The target is U1-hexatoxin-Iw1e from Illawarra wisharti: EQCGDKVCGEGTCCSEFPVVHCRELGIVDDLCMSPGETTDSGRYLFFCPCETGLRCDKNDWTCKQDSS

The starting binder is an antibody Fv: VH: QVQLVESGGGVVRPGRSLRLSCAASGFTFSDYAMNWVRQAPGKGLEWVAYISRGSARKYYRDSVKGRFTISRDDSKNTLYLQMNSLRTEDTAVYYCARKAKGLDPSGKMLRGLDVWGLGTTVTVSS VL: DIVMTQSPLSLSVTPGEPASISCRSSQSLQVGPNMNLLDWYLQKPGHSPQLLIYLASNRFSGVPDRFSGSGSGTEYTLKISRVEAEDVGVYYCMQHFDHQLTFGQGTKLEIK

Co-folded model of the target and the binder:
Amino acid sequence: EQCGDKVCGEGTCCSEFPVVHCRELGIVDDLCMSPGETTDSGRYLFFCPCETGLRCDKNDWTCKQDSS
Amino acid sequence: QVQLVESGGGVVRPGRSLRLSCAASGFTFSDYAMNWVRQAPGKGLEWVAYISRGSARKYYRDSVKGRFTISRDDSKNTLYLQMNSLRTEDTAVYYCARKAKGLDPSGKMLRGLDVWGLGTTVTVSS
Amino acid sequence: DIVMTQSPLSLSVTPGEPASISCRSSQSLQVGPNMNLLDWYLQKPGHSPQLLIYLASNRFSGVPDRFSGSGSGTEYTLKISRVEAEDVGVYYCMQHFDHQLTFGQGTKLEIK
């Protein structure tokens, strides 16, 4: 995904703050955003979505293991 | 009853190595991310390193990158800091600290370094 | 790196009187209307640090209600409404906006 003058690879997302950069996807207990909750520019403001297989809990905004 | 106890400190010359240990008890160690924080004599607190649950992510302050390695052995409830190529500016008391998680009793997010060890002293002098 | 600047660096307070400690960050720590990624710690003489306030304003378990935290964005304040002798020590703010945590310089609180 295009991110300023870089392209973010697997396991990262484009984050705006403090400068536009590639940030790692969240692992368990990391702060997160839901997929698609971007600014108008299509970038995430602070934190990325969670890694595949994790969900971003809307109650505390941290990545959780799926119940399995 | 929740407790962290550091060991492995000592007096060494510059360029040598030490391995610190932090023994955890009274909680499920494998569920928590952990940190090392140090404090030079008469100085403030300085974060050193972080390790996530399952060792998936490790982060270091710039001044120790390439010299220090954080690790954990969840089967032994122990956090480690391998310190190579020690410098005099690494002289400090080293604390291990647990990163809080989950919700407090009122349902608000609980964060911060909620459990700290007693510290172990590392002195690097020529 | 996010720089944390505390003021004052030293306080001398008469028992029973209020105290106030400021912490300023080099960038905003606010990630939501009521979410600011800043904690306060107390290190009593001869002891390890202990968590007082997390996420700017939440008192940790067992912390007396005379301690309160406030602020947002780049400016944060720790207040003690009535200082007691047991409050002596060094107070640190800490940001955890990213994984590279940084502490303020510390504020030493003493009793007059």

The site combines acidic target residues, including E24, D29, E51 and D60, with hydrophobic ones, including F17, L31, F46 and F47. Initially, VH mostly meets the first group and VL the second. Binder residues are labelled VH or VL and numbered sequentially along each chain, not by an antibody scheme. All structures and binding effects described here are computed predictions, not measurements.

## Step 1: VH A56R

VH A56, in CDR-H2, only grazes target I27. Following A56R, the binder is predicted to bind more strongly and becomes the parent, the design on which further mutations are made. The arginine rests against I27 and takes over the salt bridge to target E51 from VH R57. Its length probably lets it supply both packing and charge.

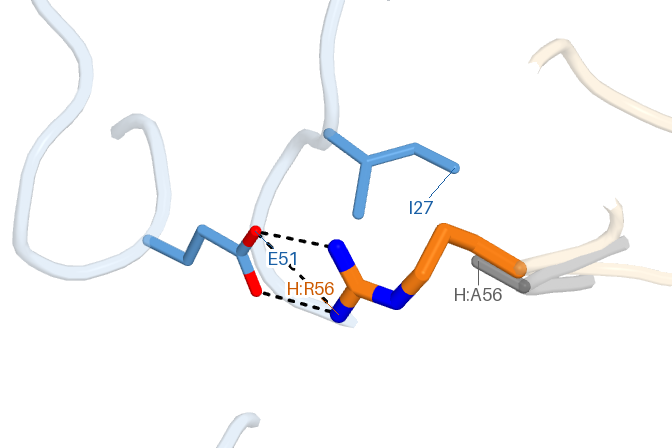
VH A56R beside target I27 and E51, with the old side chain gray, the new one orange and target residues blue. Each close-up shows one of several predicted models, with close polar atoms joined by dashes; the description keeps to bonds found in a majority of the models.

## Step 2: VH L103K, M109N, R111Q; VL V31W

VH M109 packs against target L31 and D60, and VL V31 against F46 and F47. VH L103 brushes target D60, while VH R111 brushes D29 and T62. With these mutations, predicted binding appears greatly diminished, and the parent stays. No reliable pose emerges to show which change is responsible.

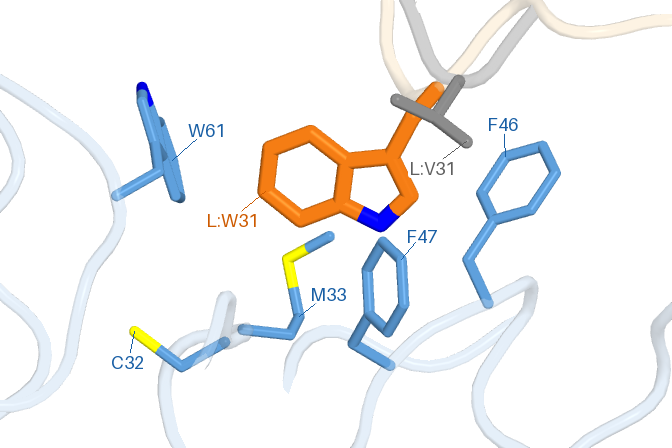
VL V31W with target C32, M33, F46, F47 and W61.

## Step 3: VH M109P; VL L101A

VH M109 lies against target L31 and D60, whereas VL L101 has no stable contact. The pair gives essentially no change in predicted binding and is not kept. Proline retains D60 but gives up L31, suggesting that methionine's reach is dispensable.

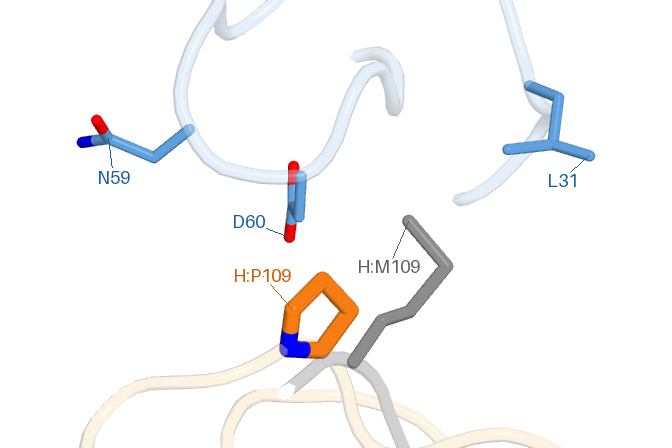
VH M109P with target L31, N59 and D60.

## Step 4: VH M109P; VL H99I

The same methionine is replaced, now alongside VL H99, which lightly touches target D30. Following these mutations, the binder is predicted to bind far more weakly, with no dependable pose, and the parent stands. Since the proline is tolerated in step 3, suspicion falls on placing isoleucine near an acidic group.

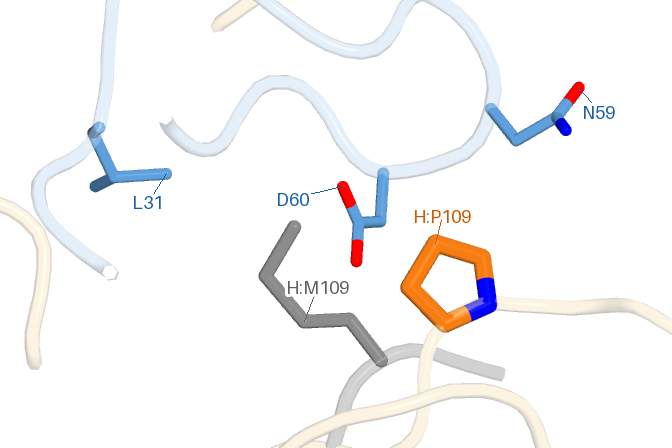
VH M109P near target L31, N59 and D60.

## Step 5: VH K58M, M109P; VL N34D, Q100R

Of these residues, only VH M109 steadily contacts the target, at L31 and D60. In the presence of all four mutations, predicted binding appears enhanced, and they are carried forward. Proline keeps target D60, VH L103 settles against target N59 and D60, and VL Q27 gains target F17. CDR-H3 may be better seated, but no single mutation can take the credit.

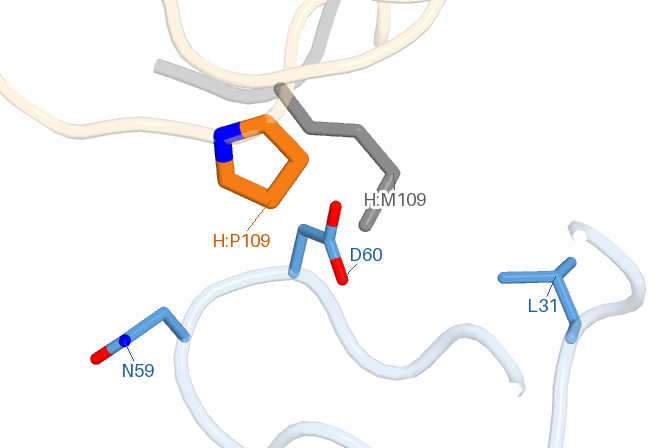
VH M109P beside target L31, N59 and D60.

## Step 6: VH R53V; VL L101A

VH R53 packs against target V28 and forms a salt bridge with D29; VL L101 has no lasting contact. The result is a slightly better predicted binder and a new parent. Neither new side chain engages the target, and VH K99 replaces VH K101 as a partner for D29. This may offset the lost arginine, though it does not clearly explain the gain.

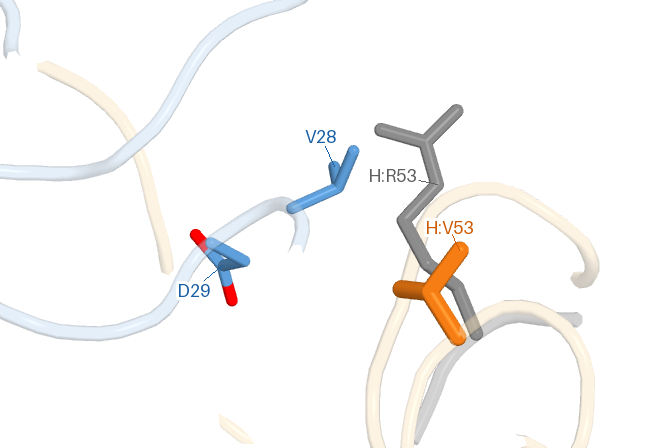
VH R53V with target V28 and D29.

## Step 7: VH S106D; VL N36I, H99A, R100P

In the parent, VL H99 now hydrogen-bonds to target D30, while the other three lack stable contacts. Following these mutations, the binder is expected to bind far more weakly and is discarded. It cannot be placed with confidence. Losing the hydrogen bond is a plausible cause, as is distortion of CDR-L3 by proline.

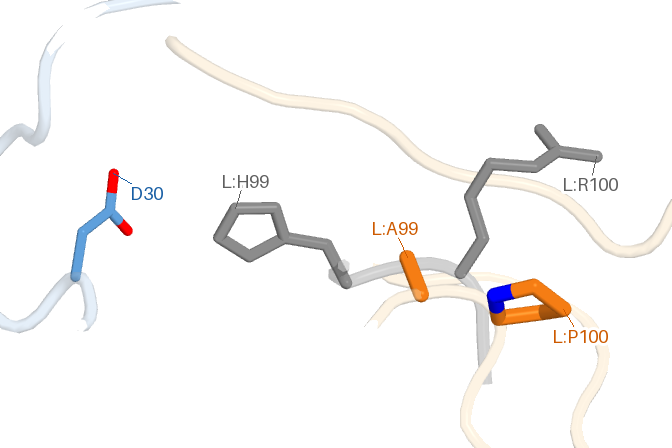
VL H99A and R100P with target D30.

## Step 8: VH K101H; VL S28T

VH K101 grazes target D29, and VL S28 grazes target F17. With both mutations, modelled binding appears diminished, so neither is kept. Histidine remains marginal and threonine packs against F17, but VL Q27 loses target P18 and VL L37 loses target F47. The new contact may come at the expense of neighbouring ones.

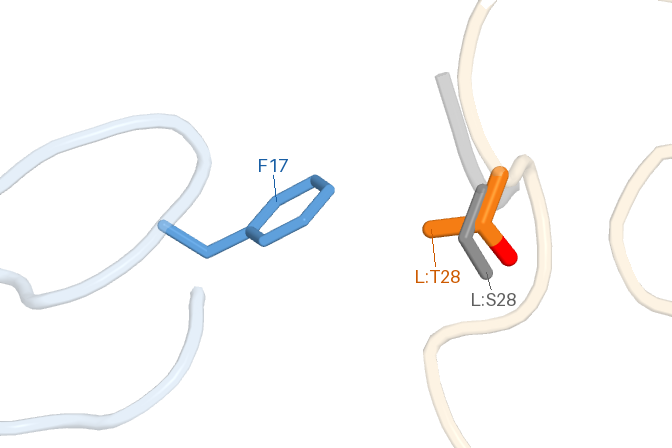
VL S28T with target F17.

## Step 9: VL Q27L, V31I

VL Q27 rests on target F17 and P18, and VL V31 on F46 and F47. The prediction is a worse binder, leaving the parent unchanged. Isoleucine keeps both phenylalanines, but leucine only skims its partners. VL L37 also loses target F47, and VH Y59 its hydrogen bond to target E24. Shape seems to matter more here than added hydrophobicity.

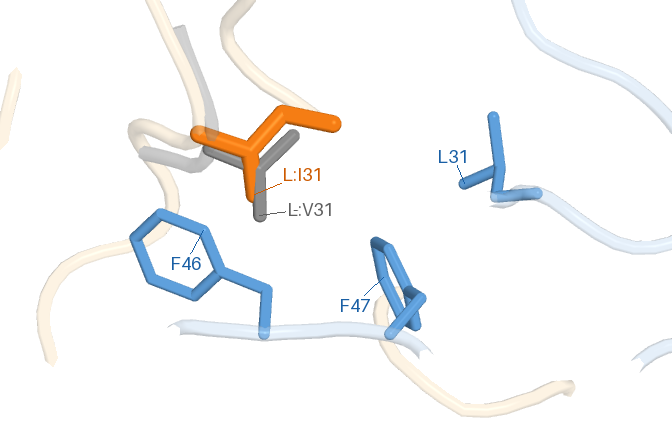
VL V31I with target L31, F46 and F47.

## Step 10: VH K99N, P109N, R111T; VL H99N

VH K99 pairs with target D29, VH P109 packs against D60, and VL H99 hydrogen-bonds to D30. VH R111 brushes target L31 and T62. Following these mutations, the binder is predicted to bind far more weakly and is dropped. No trustworthy pose results, perhaps because three acidic residues have their partners replaced at once.

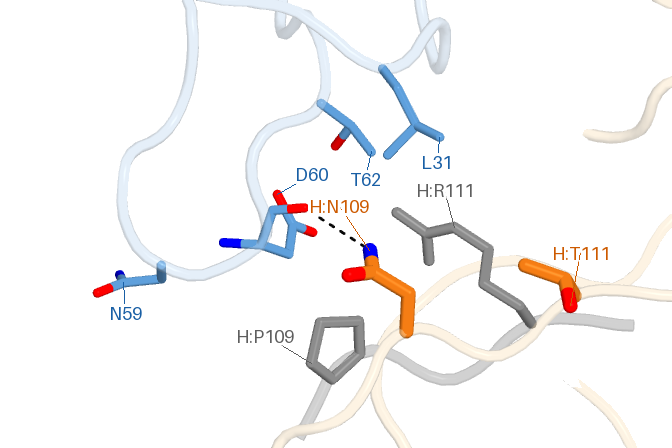
VH P109N and R111T with target L31, N59, D60 and T62.

## Step 11: VH G102N, P109N; VL Q27T, L37M

VH G102 grazes target D60, against which VH P109 packs. VL Q27 covers target F17 and P18, and VL L37 covers L31 and F47. In the presence of these mutations, computed binding appears greatly diminished, and the parent stays.

The pose shifts. VH N109 hydrogen-bonds to D60 and VH R111 pairs with target D29, but VH N102 finds no partner. The new VL residues lose P18 and F47, and VH Y59 and K99 lose their polar contacts. The gains apparently cannot repay these widespread losses.

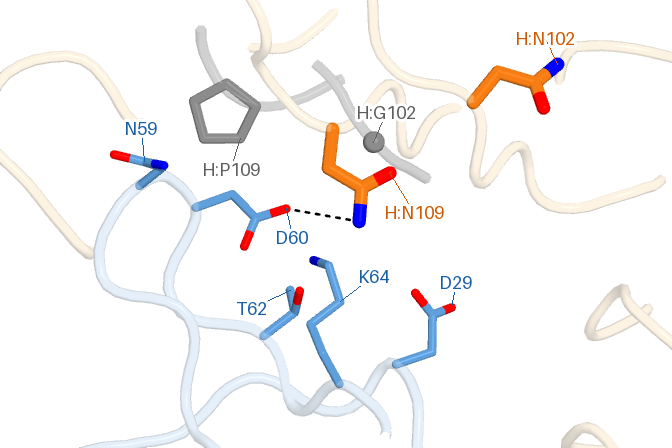
VH P109N and G102N with target D29, N59, D60, T62 and K64.

## Step 12: VL V31W

VL V31 sits against target F46 and F47. Tryptophan alone gives a worse predicted binder and is not retained. It keeps both contacts, reaches target L31, S34, P35 and W61, and hydrogen-bonds to the M33 backbone. However, VL Q27 loses target F17 and P18. The bulky ring probably displaces CDR-L1, so more contacts at one position need not improve the whole interface.

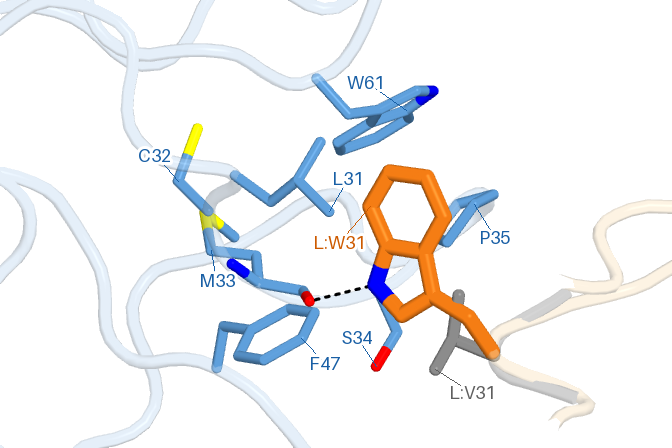
VL V31W with target L31, C32, M33, S34, P35, F47 and W61.

## Step 13: VH Y50S, Y59E, K99H; VL V31Y

VH Y50 brushes target D30, VH Y59 hydrogen-bonds to E24, VH K99 pairs with D29, and VL V31 meets F46 and F47. Following these mutations, the binder is predicted to bind far more weakly, and the parent stands. VL Y31 adds target L31, but none of the new VH residues holds a contact, and VH R57 loses part of its grip. Glutamate near target E24 may also introduce repulsion.

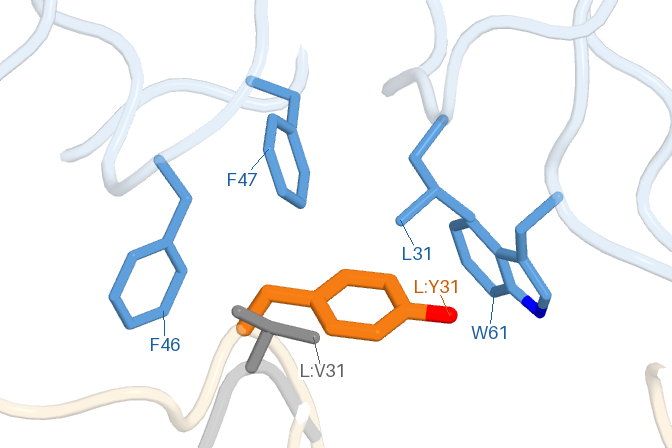
VL V31Y with target L31, F46, F47 and W61.

## Step 14: VH R56Q

VH R56 packs against target I27 and forms a salt bridge with E51. With glutamine here, predicted binding appears slightly diminished, so arginine stays. Glutamine preserves the packing and hydrogen-bonds to E51, while VH R57 resumes the salt bridge, which probably cushions the loss.

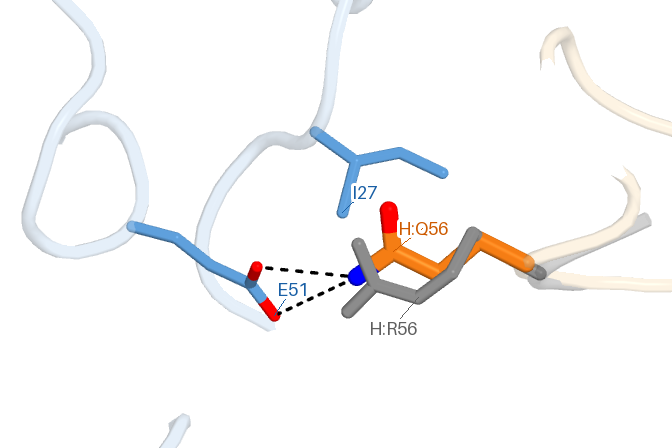
VH R56Q with target I27 and E51.

## The resulting design

The best design is the parent from step 6: VH: QVQLVESGGGVVRPGRSLRLSCAASGFTFSDYAMNWVRQAPGKGLEWVAYISVGSRRMYYRDSVKGRFTISRDDSKNTLYLQMNSLRTEDTAVYYCARKAKGLDPSGKPLRGLDVWGLGTTVTVSS VL: DIVMTQSPLSLSVTPGEPASISCRSSQSLQVGPDMNLLDWYLQKPGHSPQLLIYLASNRFSGVPDRFSGSGSGTEYTLKISRVEAEDVGVYYCMQHFDHRATFGQGTKLEIK

It carries VH R53V, A56R, K58M and M109P, with VL N34D, Q100R and L101A. It is predicted to bind far better than the starting design, with moderate confidence in the modelled interface.

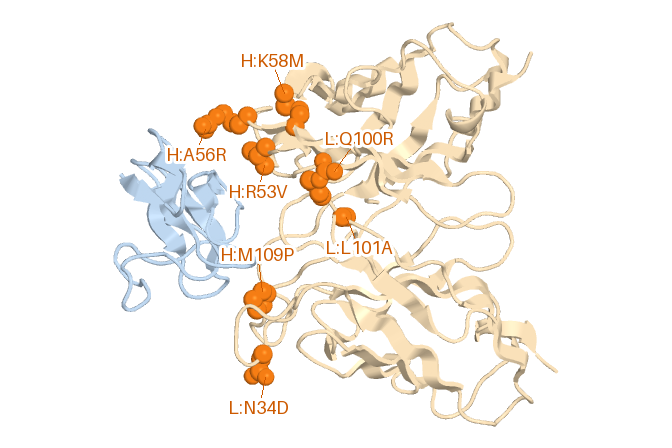
The final complex, with the target pale blue, the binder pale orange and side chains that differ from the start as orange spheres.

The predictions favor positive charges and hydrogen-bond donors facing the target's acids: VH R56 for E51, VH R57 for E24 and D30, VH Y59 for E24, VH K99 for D29, and VL H99 for D30. They favor nonpolar packing by VH L103 and P109 around target D60. On the hydrophobic surface, they favor a compact VL V31 against F46 and F47, supported by hydrophobic VL L37 and F97, with VL Q27 lying over target F17 and P18.

The clearest change to avoid is tryptophan at VL 31, and the other variants that enlarge this residue also fare worse. Replacing VL H99 or Q27, or placing asparagine at VH 109, always accompanies weaker predicted binding, although none of these changes is tested alone.